The target is a bacterial cupin domain protein.

Target sequence: MHECQDGNWLDVQGLGERLPKELFETICKGSKGFRLERIVSEGQASPEGFWYEQEQAEWVMIVQGEAGLLFADADQERVMRAGDYVYIEPCRRHRVTWTSPTEKTIWLAIFFDT

Starting antibody Fv, with heavy chain (HC) and light chain (LC) each numbered sequentially: VH: EVQLVESGGGLVQPGRSLKLSCLASGSDFDRLSFKWIRQAPGKGLEWVASILAKAGKTYYADTVKGRFTISRDNARNTLYLQMTSLRSEDTALYYCAAGDISDPYAAIEFWGPGTVVTVSS VL: EIVLTQSPTTMAASPGEKVTLNCLASSSIPMLTWYQQKSGASPKLWIYGDDILASGVPNRFSGSGSGTSYSLAISSMEAEDVATYYCLHGTFSSKPTFGAGTKLELK

Backbone model:
Amino acid sequence: MHECQDGNWLDVQGLGERLPKELFETICKGSKGFRLERIVSEGQASPEGFWYEQEQAEWVMIVQGEAGLLFADADQERVMRAGDYVYIEPCRRHRVTWTSPTEKTIWLAIFFDT
Amino acid sequence: EVQLVESGGGLVQPGRSLKLSCLASGSDFDRLSFKWIRQAPGKGLEWVASILAKAGKTYYADTVKGRFTISRDNARNTLYLQMTSLRSEDTALYYCAAGDISDPYAAIEFWGPGTVVTVSS
Amino acid sequence: EIVLTQSPTTMAASPGEKVTLNCLASSSIPMLTWYQQKSGASPKLWIYGDDILASGVPNRFSGSGSGTSYSLAISSMEAEDVATYYCLHGTFSSKPTFGAGTKLELK
Repeated sequence: MHECQDGNWLDVQGLGERLPKELFETICKGSKGFRLERIVSEGQASPEGFWYEQEQAEWVMIVQGEAGLLFADADQERVMRAGDYVYIEPCRRHRVTWTSPTEKTIWLAIFFDT
Repeated sequence: EVQLVESGGGLVQPGRSLKLSCLASGSDFDRLSFKWIRQAPGKGLEWVASILAKAGKTYYADTVKGRFTISRDNARNTLYLQMTSLRSEDTALYYCAAGDISDPYAAIEFWGPGTVVTVSS
Repeated sequence: EIVLTQSPTTMAASPGEKVTLNCLASSSIPMLTWYQQKSGASPKLWIYGDDILASGVPNRFSGSGSGTSYSLAISSMEAEDVATYYCLHGTFSSKPTFGAGTKLELK
């Protein structure tokens, strides 16, 4: 079963001037566990010491804004800007160290099985 | 709809071993991440062990590490908990619980009715 | 290790009363989940993603909070709401942690 929406990835008109919590929206969902998410951040980051370890592969791009992404197996965070994308292997521990506090950061994330 | 049914509980003496099973039906077993969660009589919920759907990586609560082993047999749609060196503190209702790996919230949505383990002299 | 402290341990409410149950994390967490467990039954997923009601949960329930402080609220207590409510964190990790529970009783 497919559930997919048309729209504008950059549309933040309904979110107000400040975003108190990250917004997660499923934009497209496939029958085999595929999903496409739109994520909007404004200063939110992974809690200190917390590492995400998800079982699906993730491909993620910053469409607008800036963020820091840190892998547990890396020495330094990767700074991501608009147009930057990264592949996160299944079960690879990672965290978002910061997102811009002065503009909305818009992420495009694809989750899928390998 | 996913259904989970535990079995293998019983009355055992301290220091003995027991193996619990959980049969899953109603969904693709390979897409489920499983946990054992226990509840001592009159007490709260306590996470015991987890096993991931991909790679089969396992995790244990400190209270059971080294004594319990979680495993899965994807061909038989069955999750296991091998318990050794049982103590009276392990007396509880043991739940098999699961979530779909594609759930964006990673919720533990599916629960069995549980199987009772009593460790008593 | 993050500890979840639920308060109060036990609460009684009359029909129609507003109820608020609290869950405090020892350090910031990205998300909190709530379970309802009635006597003799398995836990049921109740609220996830901080504030999203699971299927079949009455609209009188709501979730709120962020960081370290989270709440489950019932706008108007009903007899069927008698249960123990557990908070949980760590659904994105393989080592989830439950709070000790709040037992909600009818006054």

Every structure here is a prediction, and every verdict on binding comes from evaluating those predicted interfaces, not from experiment.

What happens if HC S102T and LC I29L are made together? HC Ser102 rests against the target's Gly33 and makes a backbone hydrogen bond to its Arg35, while LC Ile29 only grazes the target's Pro47. The pair is disfavored by the calculation. No reliable pose emerges, so there are no new contacts to read and neither substitution can be singled out. The starting design remains the parent, the best design so far.

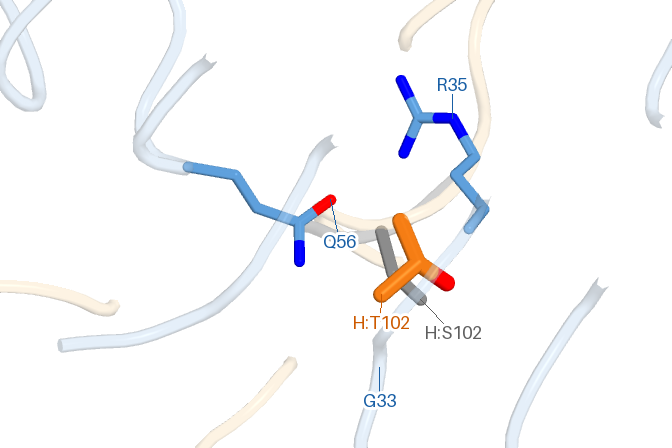
HC S102T near target Gly33, Arg35 and Gln56, with the old side chain gray, the new one orange and the target's residues blue. The close-ups each come from a single predicted structure, whose polar contacts are dashed; the text goes by what most predictions agree on, which may be fewer bonds.

How do HC L52F and LC F92H fare? HC Leu52, in CDR-H2, lies against target Glu55, and LC Phe92, in CDR-L3, against target Tyr52. The calculation favors this step, and both substitutions enter the parent. HC Phe52 spreads across the target's Glu53, Glu55 and Cys91. LC His92 keeps the Tyr52 contact and adds a backbone-to-backbone hydrogen bond with Glu53. Elsewhere, HC Arg31 bonds to the backbone of target Lys32, HC Lys57 reaches Cys91, and LC Ser93 meets target Phe50. Fuller coverage around Glu53 may explain the gain, though the credit cannot be divided.

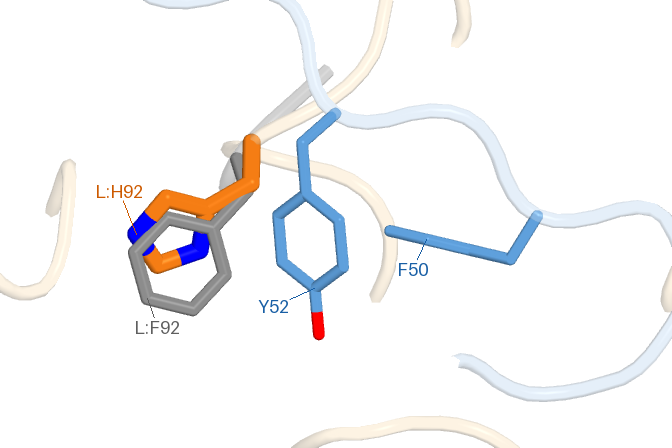
LC F92H beside target Phe50 and Tyr52.

What do the aromatic substitutions LC S28F and I29Y do to CDR-L1? LC Ser28 sits against target Pro47, which LC Ile29 just brushes. This variant is disfavored. LC Tyr29 reaches target Phe50, but LC Phe28 hardly meets Pro47, and LC Pro30 loses its contact with target Tyr52. The rings seem to trade existing packing for a less useful arrangement.

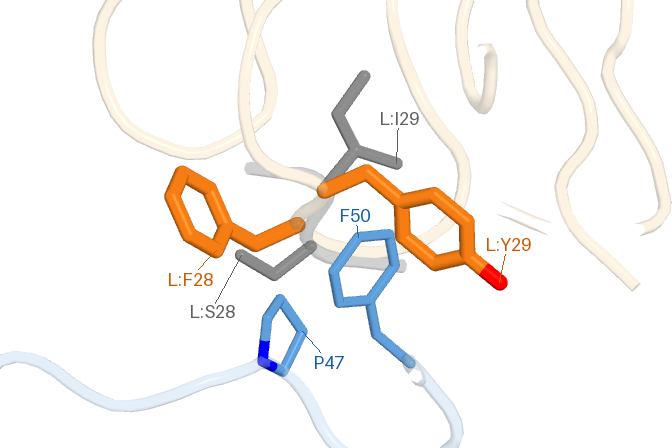
LC I29Y and S28F with target Pro47 and Phe50.

And HC S33T combined with LC I29G? HC Ser33 hydrogen-bonds to target Glu55, and LC Ile29 has only its marginal contact with Pro47. The calculation prefers the parent. HC Thr33 keeps the hydrogen bond and LC Gly29 still skims Pro47, so the differences lie elsewhere. LC His89 gains target Phe50, but LC Pro30 loses both Phe50 and Tyr52, and HC Arg31 loses its bond to the Lys32 backbone. Glycine may loosen CDR-L1, although the threonine could also contribute.

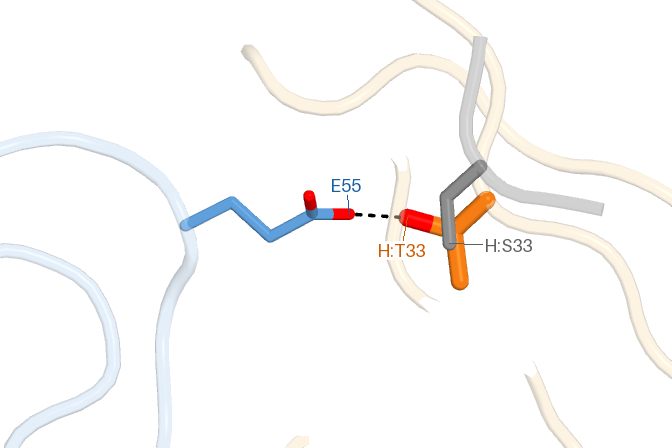
HC S33T next to target Glu55.

What about LC I29T alone, swapping the isoleucine at the edge of target Pro47 for a smaller, polar residue? The substitution is disfavored. Threonine touches Pro47 just as faintly, yet LC Pro30 again lets go of target Tyr52, and the bond from HC Arg31 to target Lys32 disappears. The isoleucine probably helps shape its loop, a role that its own target contact would never reveal.

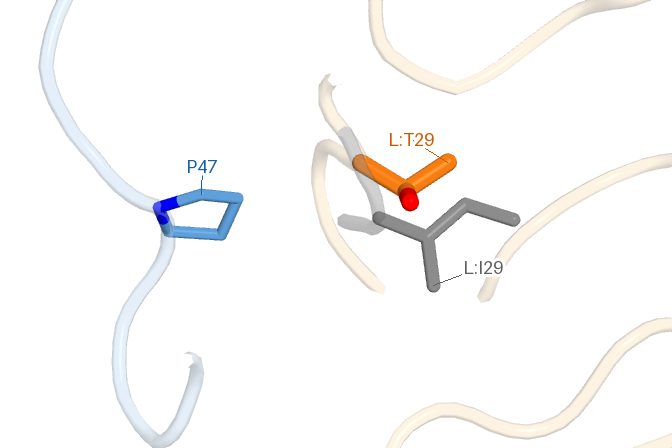
LC I29T near target Pro47.

Where do HC F52K and HC S102G lead? HC Phe52 covers target Glu53, Glu55 and Cys91, while HC Ser102 contacts target Gly33 and Arg35. The calculation disfavors the combination. HC Lys52 stays against Glu55 and Cys91 and bonds to the Glu53 backbone, but forms no salt bridge with either glutamate. HC Gly102 keeps the backbone bond to Arg35 and gives up Gly33. The bond from HC Arg31 to Lys32 and the contact of HC Lys57 with Cys91 also go. Thinner packing at either site could be responsible.

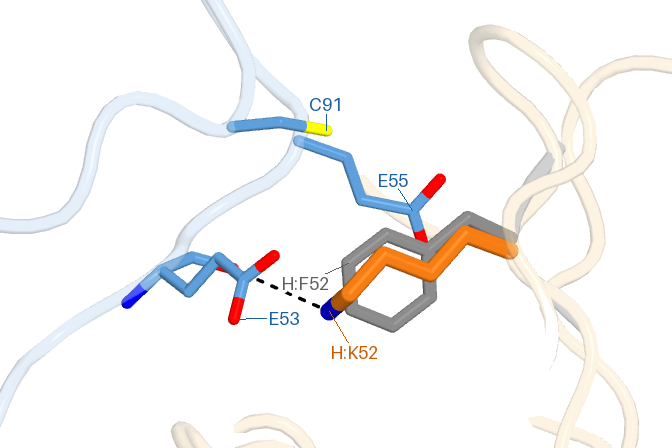
HC F52K among target Glu53, Glu55 and Cys91.

What is the effect of LC I29K with LC D50S? LC Ile29 lies at the fringe of target Pro47, and LC Asp50, in CDR-L2, forms a salt bridge with target Lys21. This step is strongly disfavored, and the prediction settles on no dependable complex. Removing a charge pair and placing a charge at a possibly structural position are both plausible causes, but they cannot be told apart here.

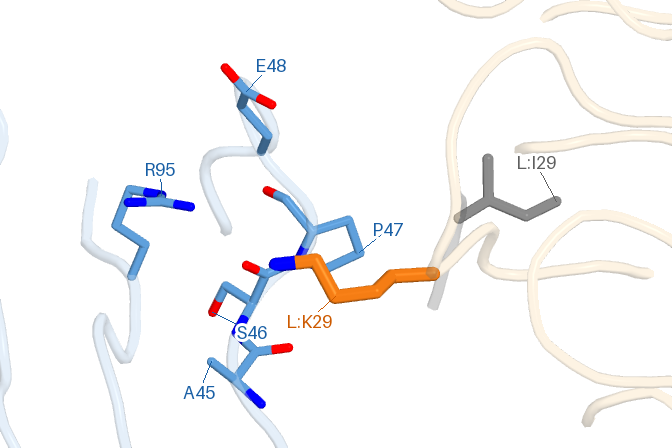
LC I29K, laid onto the parent's pose, with target Ala45, Ser46, Pro47, Glu48 and Arg95.

Are arginine and lysine interchangeable in HC R31K? HC Arg31, in CDR-H1, leans on target Lys32, bonds to its backbone and forms a salt bridge with target Asp113. Lysine is disfavored by the calculation. It makes only glancing contact with the target's Ser31 and Lys32, and both polar links vanish. The charge is unchanged, so arginine's reach and its broad, hydrogen-bonding guanidinium group are probably what count.

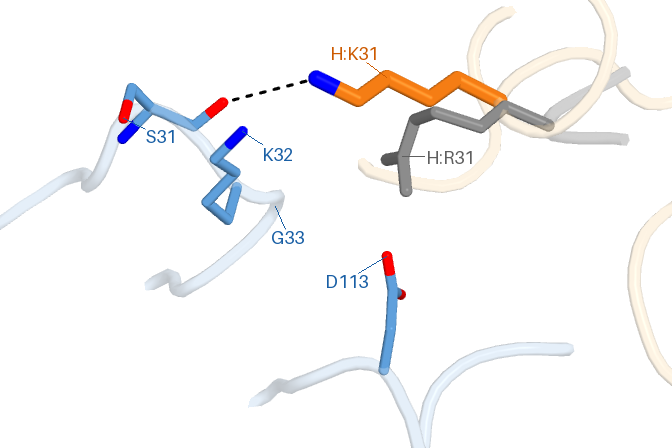
HC R31K with target Ser31, Lys32, Gly33 and Asp113.

How does a ring compare with a charge in HC K57F? HC Lys57 pairs with target Glu53 in a salt bridge and lies along target Cys91. The calculation disfavors the ring by a wide margin. Phenylalanine retains Cys91 but cannot pair with the glutamate, and nearby HC Lys54 loses its backbone hydrogen bond to target Glu55. The salt bridge likely helps hold CDR-H2 against this acidic loop.

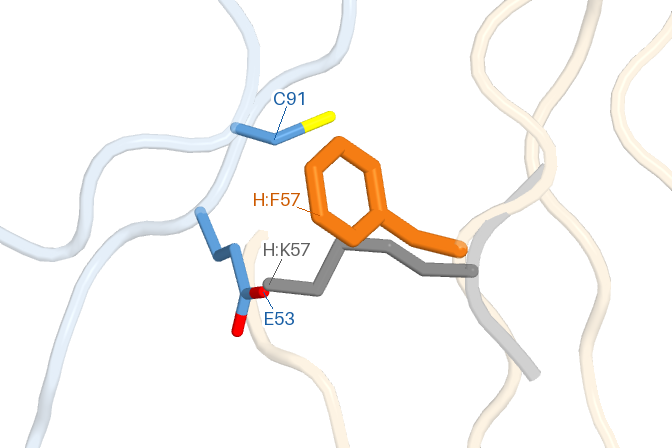
HC K57F beside target Glu53 and Cys91.

What difference does a hydroxyl make in HC Y59F? HC Tyr59 hydrogen-bonds to the same target Glu53. The phenylalanine variant is disfavored. Its ring still touches Glu53, but the hydrogen bond is gone, and HC Lys57 slips off Cys91. The glutamate apparently needs a donor here as well as cover.

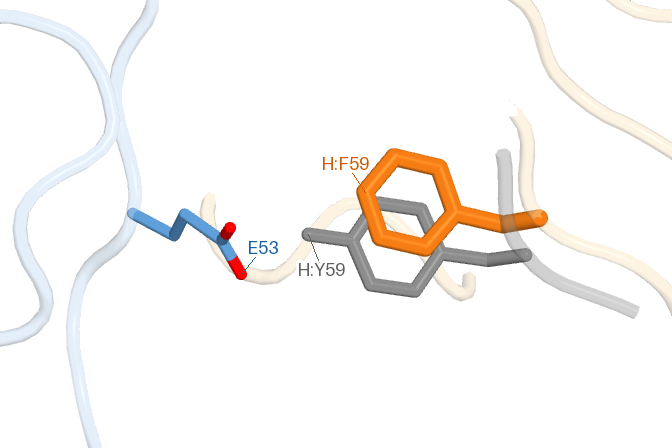
HC Y59F next to target Glu53.

What follows from HC P104R in CDR-H3? HC Pro104 rests against Arg35, on a strand of the target, so the substitution brings one arginine toward another. It is favored by the calculation and joins the parent. HC Arg104 lies against target Phe24 and Glu37 and forms a salt bridge with the latter, while LC Ser93 loses Phe50. The new packing and charge pair seem to outweigh any repulsion from the nearby Arg35.

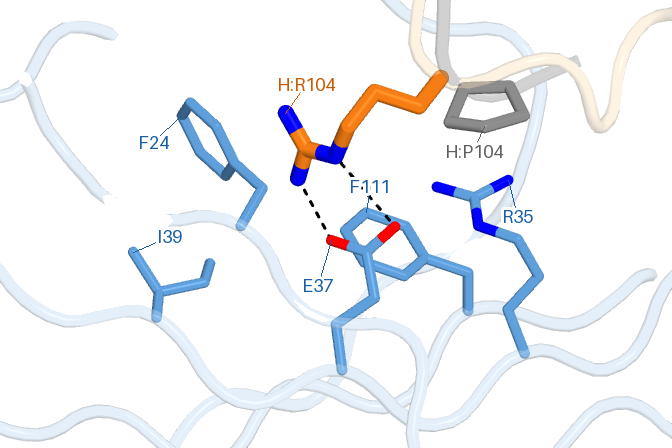
HC P104R with target Phe24, Arg35, Glu37, Ile39 and Phe111.

How does the interface respond to LC P30Y? LC Pro30 contacts the target's Pro47, Phe50 and Tyr52. The calculation favors tyrosine, which is carried forward. It keeps those partners and adds a hydrogen bond to Tyr52. LC Met31 now meets target Phe24, LC Gly49 makes a backbone bond to target Lys21, and HC Arg31 gains packing against Lys32. HC Arg104 packs less against Glu37 but keeps the salt bridge. A ring with a polar tip appears well matched to this aromatic patch.

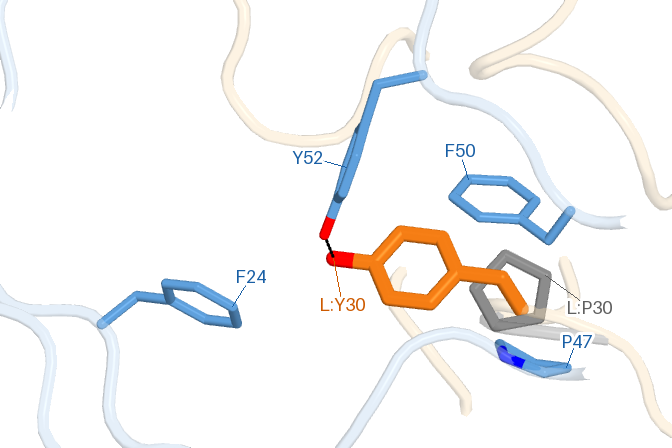
LC P30Y among target Phe24, Pro47, Phe50 and Tyr52.

Does the methyl group matter in HC A55G? HC Ala55 makes only a faint contact with target Cys91. The calculation is essentially indifferent, and the parent keeps its alanine. Glycine has no consistent contact with the target, which suggests that the methyl contributes little.

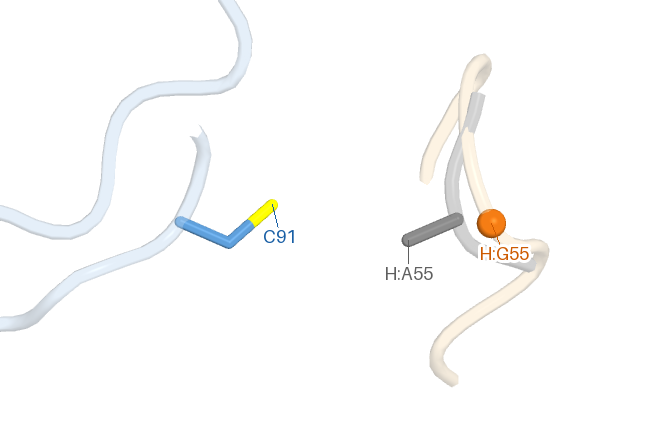
HC A55G near target Cys91.

What if HC R104N puts a neutral amide in CDR-H3? HC Arg104 lies against target Phe24 and pairs with Glu37, close to the like charge of Arg35. The substitution is heavily disfavored. Asparagine hydrogen-bonds to both Arg35 and Glu37, but the salt bridge and the Phe24 contact are lost, as is the packing of HC Arg31 against Lys32. Like the original proline, it lacks the length and charge that seem to suit this site.

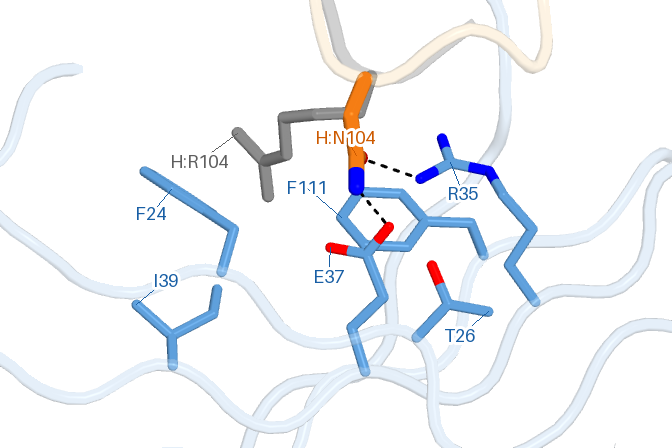
HC R104N with target Phe24, Thr26, Arg35, Glu37, Ile39 and Phe111.

The best design overall carries HC L52F, HC P104R, LC P30Y and LC F92H. The calculation favors it greatly over the start, and its interface is predicted with confidence.

Its sequence: VH: EVQLVESGGGLVQPGRSLKLSCLASGSDFDRLSFKWIRQAPGKGLEWVASIFAKAGKTYYADTVKGRFTISRDNARNTLYLQMTSLRSEDTALYYCAAGDISDRYAAIEFWGPGTVVTVSS VL: EIVLTQSPTTMAASPGEKVTLNCLASSSIYMLTWYQQKSGASPKLWIYGDDILASGVPNRFSGSGSGTSYSLAISSMEAEDVATYYCLHGTHSSKPTFGAGTKLELK

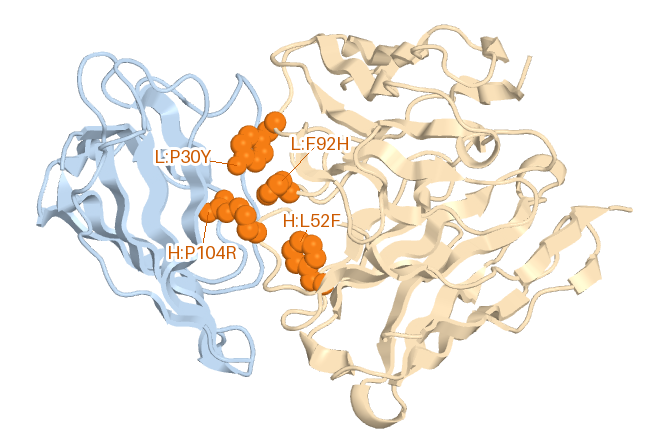
The whole final complex, with the target pale blue, the binder pale orange and the side chains that differ from the start as orange spheres.

What, then, does this target want? Around its Glu53 and Glu55, the predictions favor a positive charge at HC Lys57 and a hydroxyl at HC Tyr59, with further hydrogen bonds from HC Ser33 and the CDR-H2 backbone. HC Phe52 and LC His92 suit this region too, though they are supported only as a pair. The predictions also favor long, charged arginines: HC Arg31 for target Lys32 and Asp113, and HC Arg104 for target Phe24 and Glu37. The patch formed by target Pro47, Phe50 and Tyr52 is best served by LC Tyr30, a ring that can also hydrogen-bond. Target Lys21 is met by the acidic LC Asp50 and Asp51, although their value is not tested in isolation.

The predictions argue against shortening either arginine or taking polar partners away from Glu53. They also favor keeping LC Ile29, since every variant that replaces it is disfavored despite its slight contact with the target. More tentatively, they support leaving HC Ser102 in place, as both of its replacements are disfavored, each alongside another substitution.